Q: The target is a bacterial peptidase S24/S26A/S26B/S26C domain-containing protein: MLDSALYRGQHLFALRVQGNSMRGAGILDGDLAICTPRQYAQNGEIVVALIHGEEATVKRFFSHSDHVELRPENPDYAVMRYGFDEVLVQGRVVGIQRVMETG

The starting design is an 80-residue minibinder: SKMKVLRREKDYVEVEFEGYRIKVFVKEDGQVYAHLPDKNALLQGPPIDLENVKTDEDLDKAIKETLKEVLKEYLKDKSQ

Backbone model:
Amino acid sequence: MLDSALYRGQHLFALRVQGNSMRGAGILDGDLAICTPRQYAQNGEIVVALIHGEEATVKRFFSHSDHVELRPENPDYAVMRYGFDEVLVQGRVVGIQRVMETG
Amino acid sequence: SKMKVLRREKDYVEVEFEGYRIKVFVKEDGQVYAHLPDKNALLQGPPIDLENVKTDEDLDKAIKETLKEVLKEYLKDKSQ
Repeated sequence: MLDSALYRGQHLFALRVQGNSMRGAGILDGDLAICTPRQYAQNGEIVVALIHGEEATVKRFFSHSDHVELRPENPDYAVMRYGFDEVLVQGRVVGIQRVMETG
Repeated sequence: SKMKVLRREKDYVEVEFEGYRIKVFVKEDGQVYAHLPDKNALLQGPPIDLENVKTDEDLDKAIKETLKEVLKEYLKDKSQ
């Protein structure tokens, strides 16, 4: 269901979103997050990051002088703080795909 | 393409390179993180082989090569 005209010419990967931490950004549980691979992130971007080499998460990225914050878009979830060596940015979320129920 | 070392700290080396002020963190496994405070960006580079780094001059050379690589990717994306 990915519209190739919108993503033509990009090397993309996809992740199934689990949970509600990004609800305020319009990313819902069960969505397919469409991502471009990245070896960098800028503050304010929504990224896919691997935590401690093990857990992938989708959050808003903020780097500071000596640490990273991964911020949810949901007031029920806490901002997470990590050292630079604890977080590996894998990509930037550029879109979502969601199957809608018809009536 | 000259790299100027501005200061050396225990955990990072601050440099000026290609018009950017950059805080370069090199971890014990050689992984490189480059923080560009003026751009609010964190760049990740290929690891440095620390077994071949014996002096500050060795480290500076390795840092410069890593920064060339990570800035190339960053700047290419900005031009598109």

How does it sit on the target?

A: Every structure and binding effect here is computed, not measured. The binder's fifth strand lies along the target, with N40, L42 and Q44 making backbone hydrogen bonds to target N43, A41 and Q39. Binder F25, Y33 and L42 gather around target F84, while the helix brings Y74 and D77 against target Y40.

Q: Does Y33F, in the binder's fourth strand, leave binding unchanged?

A: Yes, predicted binding is about the same. Removing the hydroxyl ends a hydrogen bond to the backbone of target F84, and the ring's contacts shift from target F84 and D85 to D85 and L88. That bond seems dispensable. The start remains the incumbent, the design to beat.

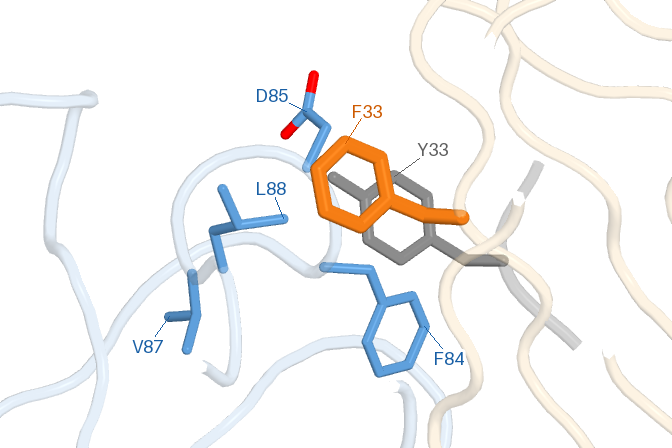
Y33F is shown with the old side chain gray, the new one orange, and target F84, D85, V87 and L88 blue. In every panel, a dashed line is a polar contact in that particular model; the text goes by what most predictions agree on, which may be fewer bonds.

Q: Do L43Y in the fifth strand and K78L in the helix leave binding intact?

A: No, they impair predicted binding and are dropped. In the incumbent, L43 rests on target Y40 and K78 hydrogen-bonds to target Q42. The variant has no reliable pose, so its contacts cannot show which mutation is responsible.

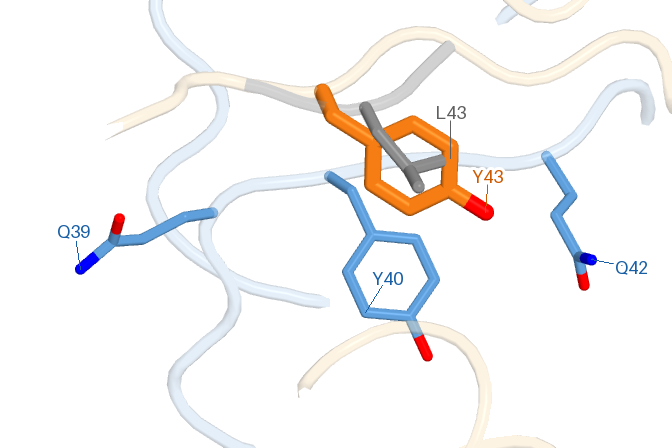
L43Y is shown with target Q39, Y40 and Q42.

Q: With F25A in the third strand and Q44M in the fifth, does the variant bind more tightly than the incumbent?

A: No, modelled binding is weaker, and its placement is uncertain. Alanine removes the ring that meets target F84, and methionine cannot reproduce glutamine's hydrogen bond to the backbone of target V89. Either loss could matter, and neither mutation stays.

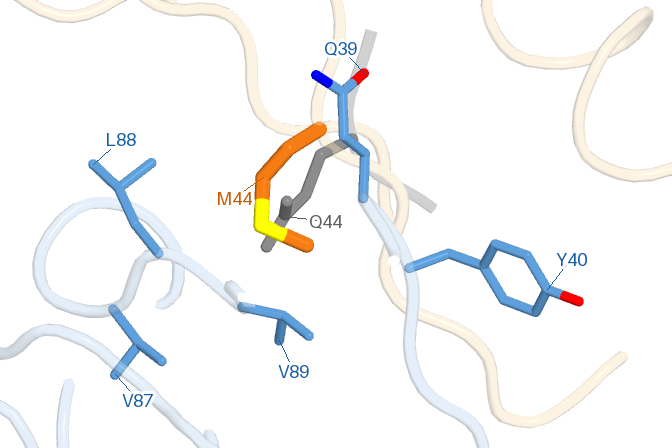
Q44M is shown with target Q39, L88 and V89.

Q: Does the N40Q and A41Q variant hold onto the target as well as before?

A: No, it is predicted to hold on less well and is set aside. Binder N40 lies against target N43, and binder A41 against target Q42. Longer side chains may crowd this end of the strand, though there is no dependable structure to confirm it.

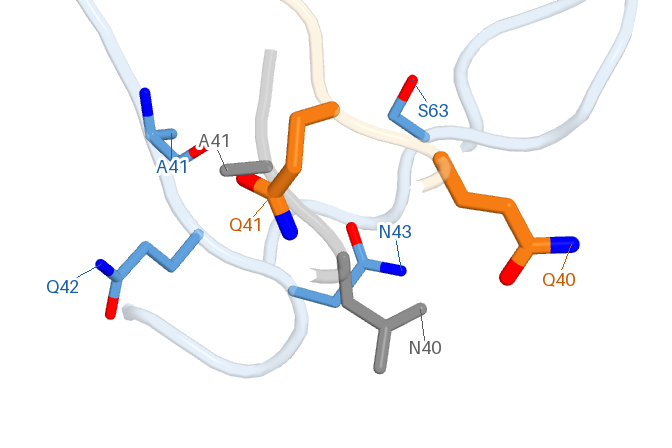
N40Q and A41Q are shown with target A41, Q42, N43 and S63.

Q: Does F25W leave binding unchanged?

A: Yes, the prediction is about level, so the incumbent stands. The larger ring keeps target F84 and adds D85, which also forms a salt bridge with binder K27, while binder A41 leaves target Q42. There appears to be room for tryptophan but no net benefit.

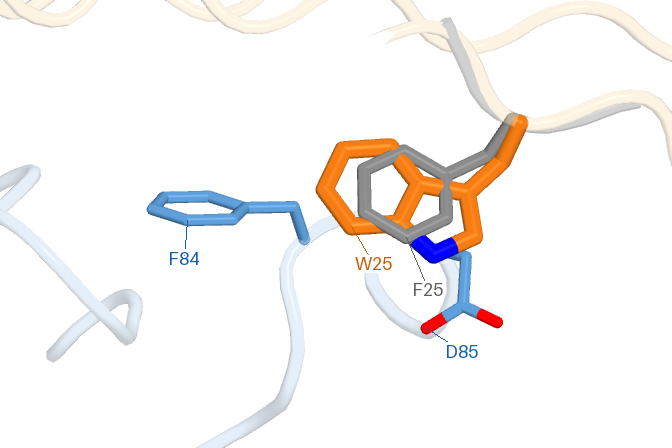
F25W is shown with target F84 and D85, the old binder laid onto the new pose.

Q: Does L43Y alone leave binding intact?

A: No, it impairs computed binding even without K78L, so leucine stays. Leucine's place against target Y40 may not accommodate a larger, more polar ring, although the variant's pose is too uncertain to say.

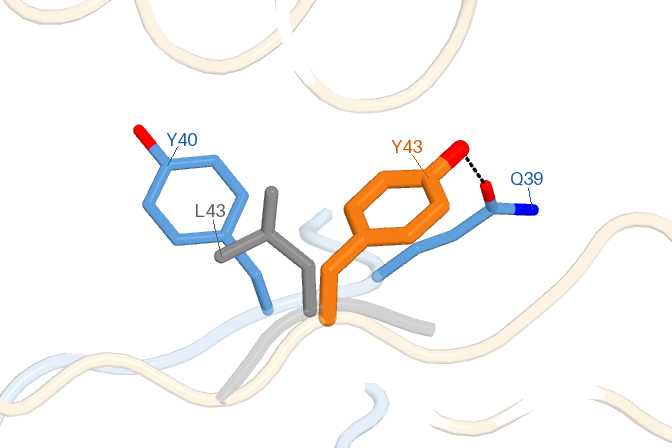
L43Y is shown with target Q39 and Y40.

Q: Do K23Q, in the third strand, and Q44L make binding tighter?

A: No, predicted binding is weaker, with no trustworthy pose, and both are dropped. Binder K23 only grazes target S65, whereas Q44 bonds to the backbone of target V89. Losing that polar side chain is a plausible cause, but the pair does not isolate it.

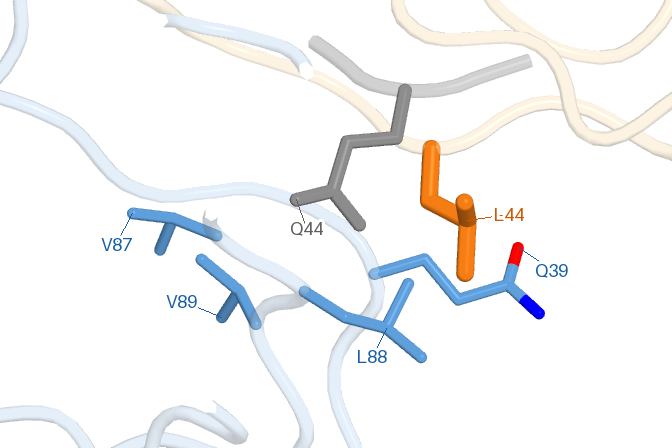
Q44L is shown with target Q39, V87, L88 and V89.

Q: Does the Q44N variant still hold on as well?

A: Yes, and it is predicted to hold on far better, becoming the incumbent. Asparagine keeps the backbone pairing with target Q39 and the bond to the V89 backbone, and adds one to the backbone of target V87. Being a carbon shorter, it seems to place its amide better. Elsewhere, binder K27 gains a salt bridge with target D85, binder F25 also reaches D85, and binder Q31 meets target L88.

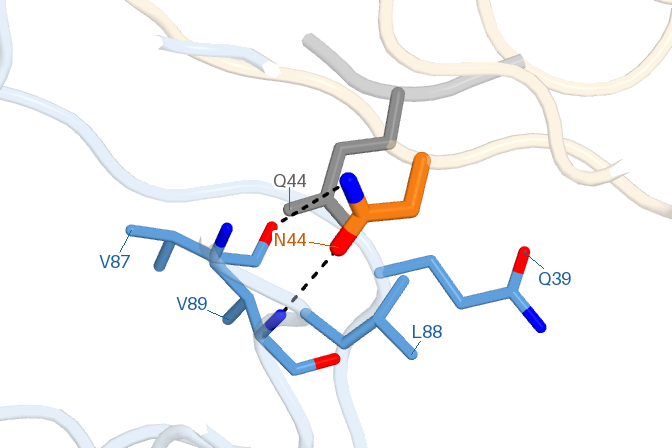
Q44N is shown with target Q39, V87, L88 and V89.

Q: Does F25D leave binding unchanged?

A: No, predicted binding falls sharply, and F25 stays. Its ring lies on target F84 and D85. Aspartate would remove that packing and put a negative charge near D85, so repulsion is a reasonable inference, though no clear pose emerges.

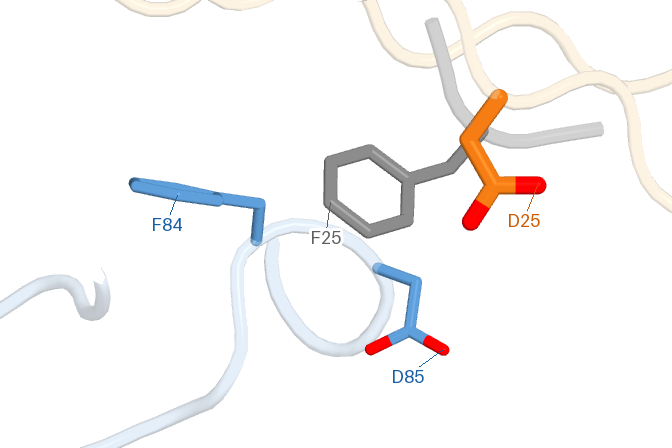
F25D is shown with target F84 and D85.

Q: Do Y33F and N40G together leave binding intact?

A: Yes, and they greatly improve predicted binding, so both join the incumbent. With N44 present, binder Y33 already lacks its hydrogen bond, and phenylalanine covers the same target residues: F84, D85, V87 and L88. Glycine gives up packing on target N43 but keeps the backbone bond. The contacts do not explain the gain. Glycine may ease the strand pairing, but Y33F was neutral in a different background, so neither gets sole credit.

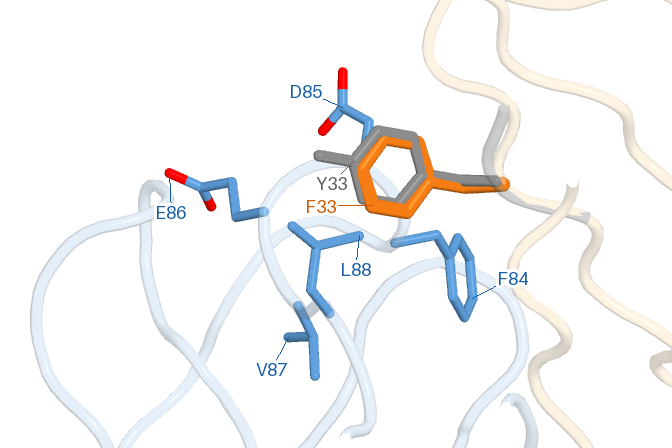
Y33F is shown with target F84, D85, V87 and L88.

Q: Does the F33L and G40Y variant bind more tightly than that incumbent?

A: No, modelled binding is far weaker, and it is discarded. Of the ring's target partners, leucine retains only D85. The new tyrosine rests on target N43, but binder N44 loses its bond to target V87 and binder K27 its salt bridge. Poorer hydrophobic coverage and added bulk on the strand could both contribute.

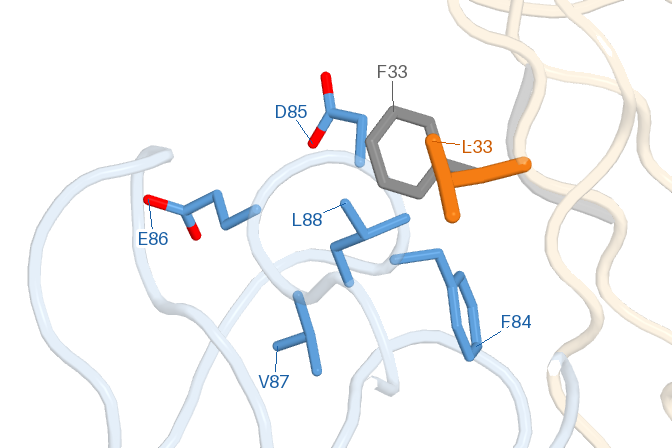
F33L is shown with target F84, D85, V87 and L88.

Q: Does the N44E variant hold on as well as before?

A: No, it is expected to hold on far less well and cannot be placed reliably, so N44 stays. Asparagine bonds to the backbone of target V87 and V89. Glutamate is longer, charged and unable to donate a side-chain hydrogen bond, which probably suits this site poorly.

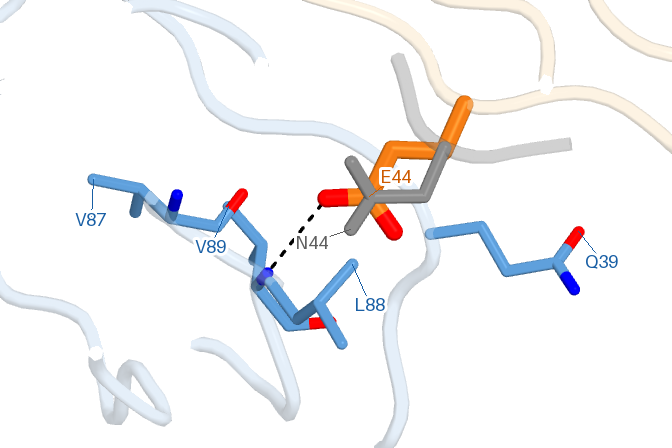
N44E is shown with target Q39, V87, L88 and V89.

Q: Do F25Q and K27R, both in the third strand, leave binding unchanged?

A: Yes, computed binding is about the same, and the incumbent stands. Glutamine only brushes target F84 and D85, and arginine gives up lysine's salt bridge to D85. Apparently neither the ring nor the bridge is essential here.

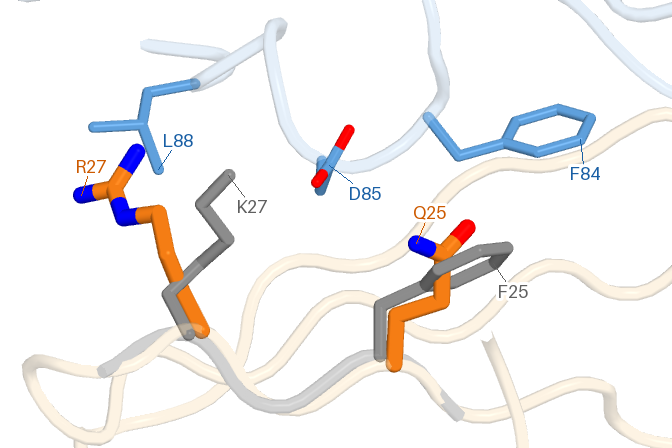
F25Q and K27R are shown with target F84, D85 and L88.

Q: Do K27Y and N44M leave binding intact?

A: No, they severely impair predicted binding and are dropped. Tyrosine touches target D85 without a salt bridge. Methionine keeps the backbone pairing with target Q39 and lies against L88 and V89, but the bonds to the V87 and V89 backbone vanish. Their loss is a likely cause, though this pair cannot prove it.

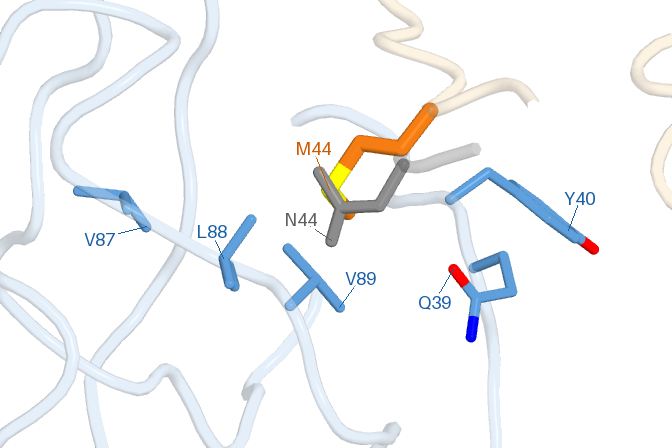
N44M is shown with target Q39, V87, L88 and V89.

Q: Do K23T and the fourth-strand mutation H35Y give tighter binding?

A: No, predicted binding is weaker, so neither is kept. Threonine loses the bond that K23 now makes to the backbone of target S65. Tyrosine retains histidine's contact with target F84 and adds bonds to target S63 and the H64 backbone. These may fail to offset the loss, or the larger ring may carry its own cost.

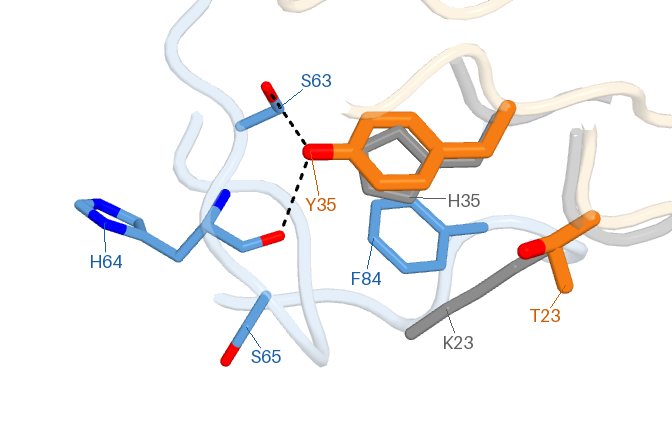
K23T and H35Y are shown with target S63, H64, S65 and F84.

Q: With K39E, in the loop before the fifth strand, does the binder hold on as well?

A: Yes, about as well in the prediction, and the incumbent stays. Lysine bonds to target Q42 through its backbone. Glutamate only skims that residue, while binder Y74 regains packing on it. Charge seems to matter little here.

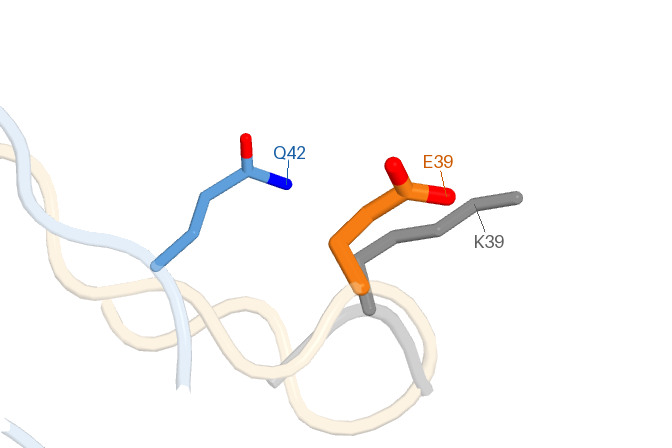
K39E is shown with target Q42.

Q: Do K27R and the helix mutation E73V leave binding unchanged?

A: No, predicted binding goes up, and this variant becomes the incumbent. Arginine loses the salt bridge and only grazes target D85 and L88, while valine gives up glutamate's contact with target Y40. Elsewhere, binder N44 gains packing on target Q39, and binder Y74 on target Q42. The benefit may be indirect, since neither mutation's own contacts explain it.

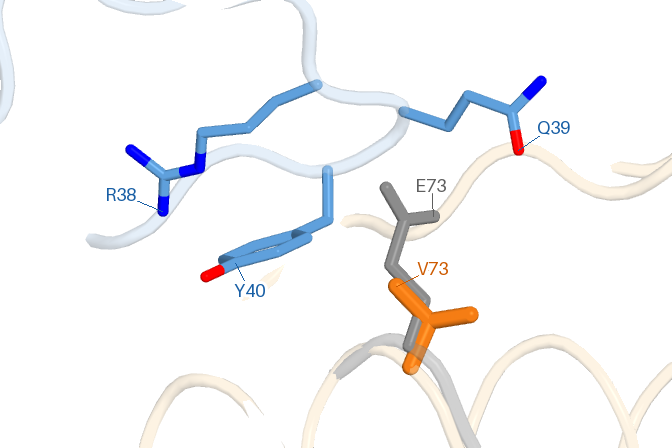
E73V is shown with target R38, Q39 and Y40.

Q: Do E28G in a loop and S79A in the helix leave binding intact?

A: Yes, modelled binding is essentially untouched, and they are not carried forward. Neither position makes lasting contact with the target before or after.

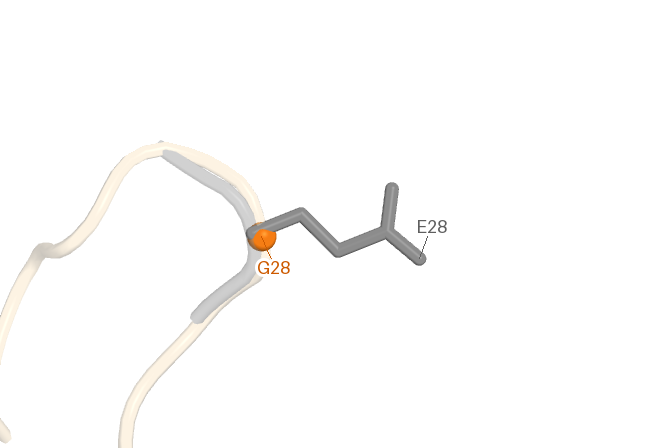
E28G is shown with no target residue close enough to draw.

Q: Which design comes out best overall?

A: The one carrying K27R, Y33F, N40G, Q44N and E73V, which has a confidently modelled interface and is predicted to bind far better than the start: SKMKVLRREKDYVEVEFEGYRIKVFVREDGQVFAHLPDKGALLNGPPIDLENVKTDEDLDKAIKETLKEVLKVYLKDKSQ

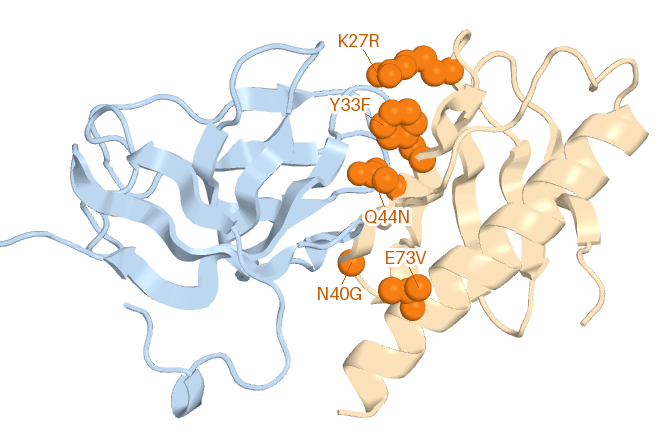
The whole final complex is shown with the target pale blue, the binder pale orange, and side chains that differ from the start as orange spheres.

Q: What does this target want from a binder?

A: The predictions favor a strand paired with the backbone of target Q39, A41 and N43. The clearest preference is asparagine at binder position 44, a short, neutral amide bonding to the backbone of target V87 and V89. They also favor hydrophobic cover around target F84, supplied by binder F33 and L42, and leucine at binder position 43 against target Y40, where the helix adds Y74 and D77. Glycine at binder position 40 is favored together with F33, as is R27 with V73.

On the binder, they argue against aspartate at 25, tyrosine at 43 and glutamate at 44. Larger residues at 40, leucine at 33 and hydrophobic residues at 44 also fare poorly, though each appears only alongside another mutation. Extra contacts alone do not guarantee better predicted binding.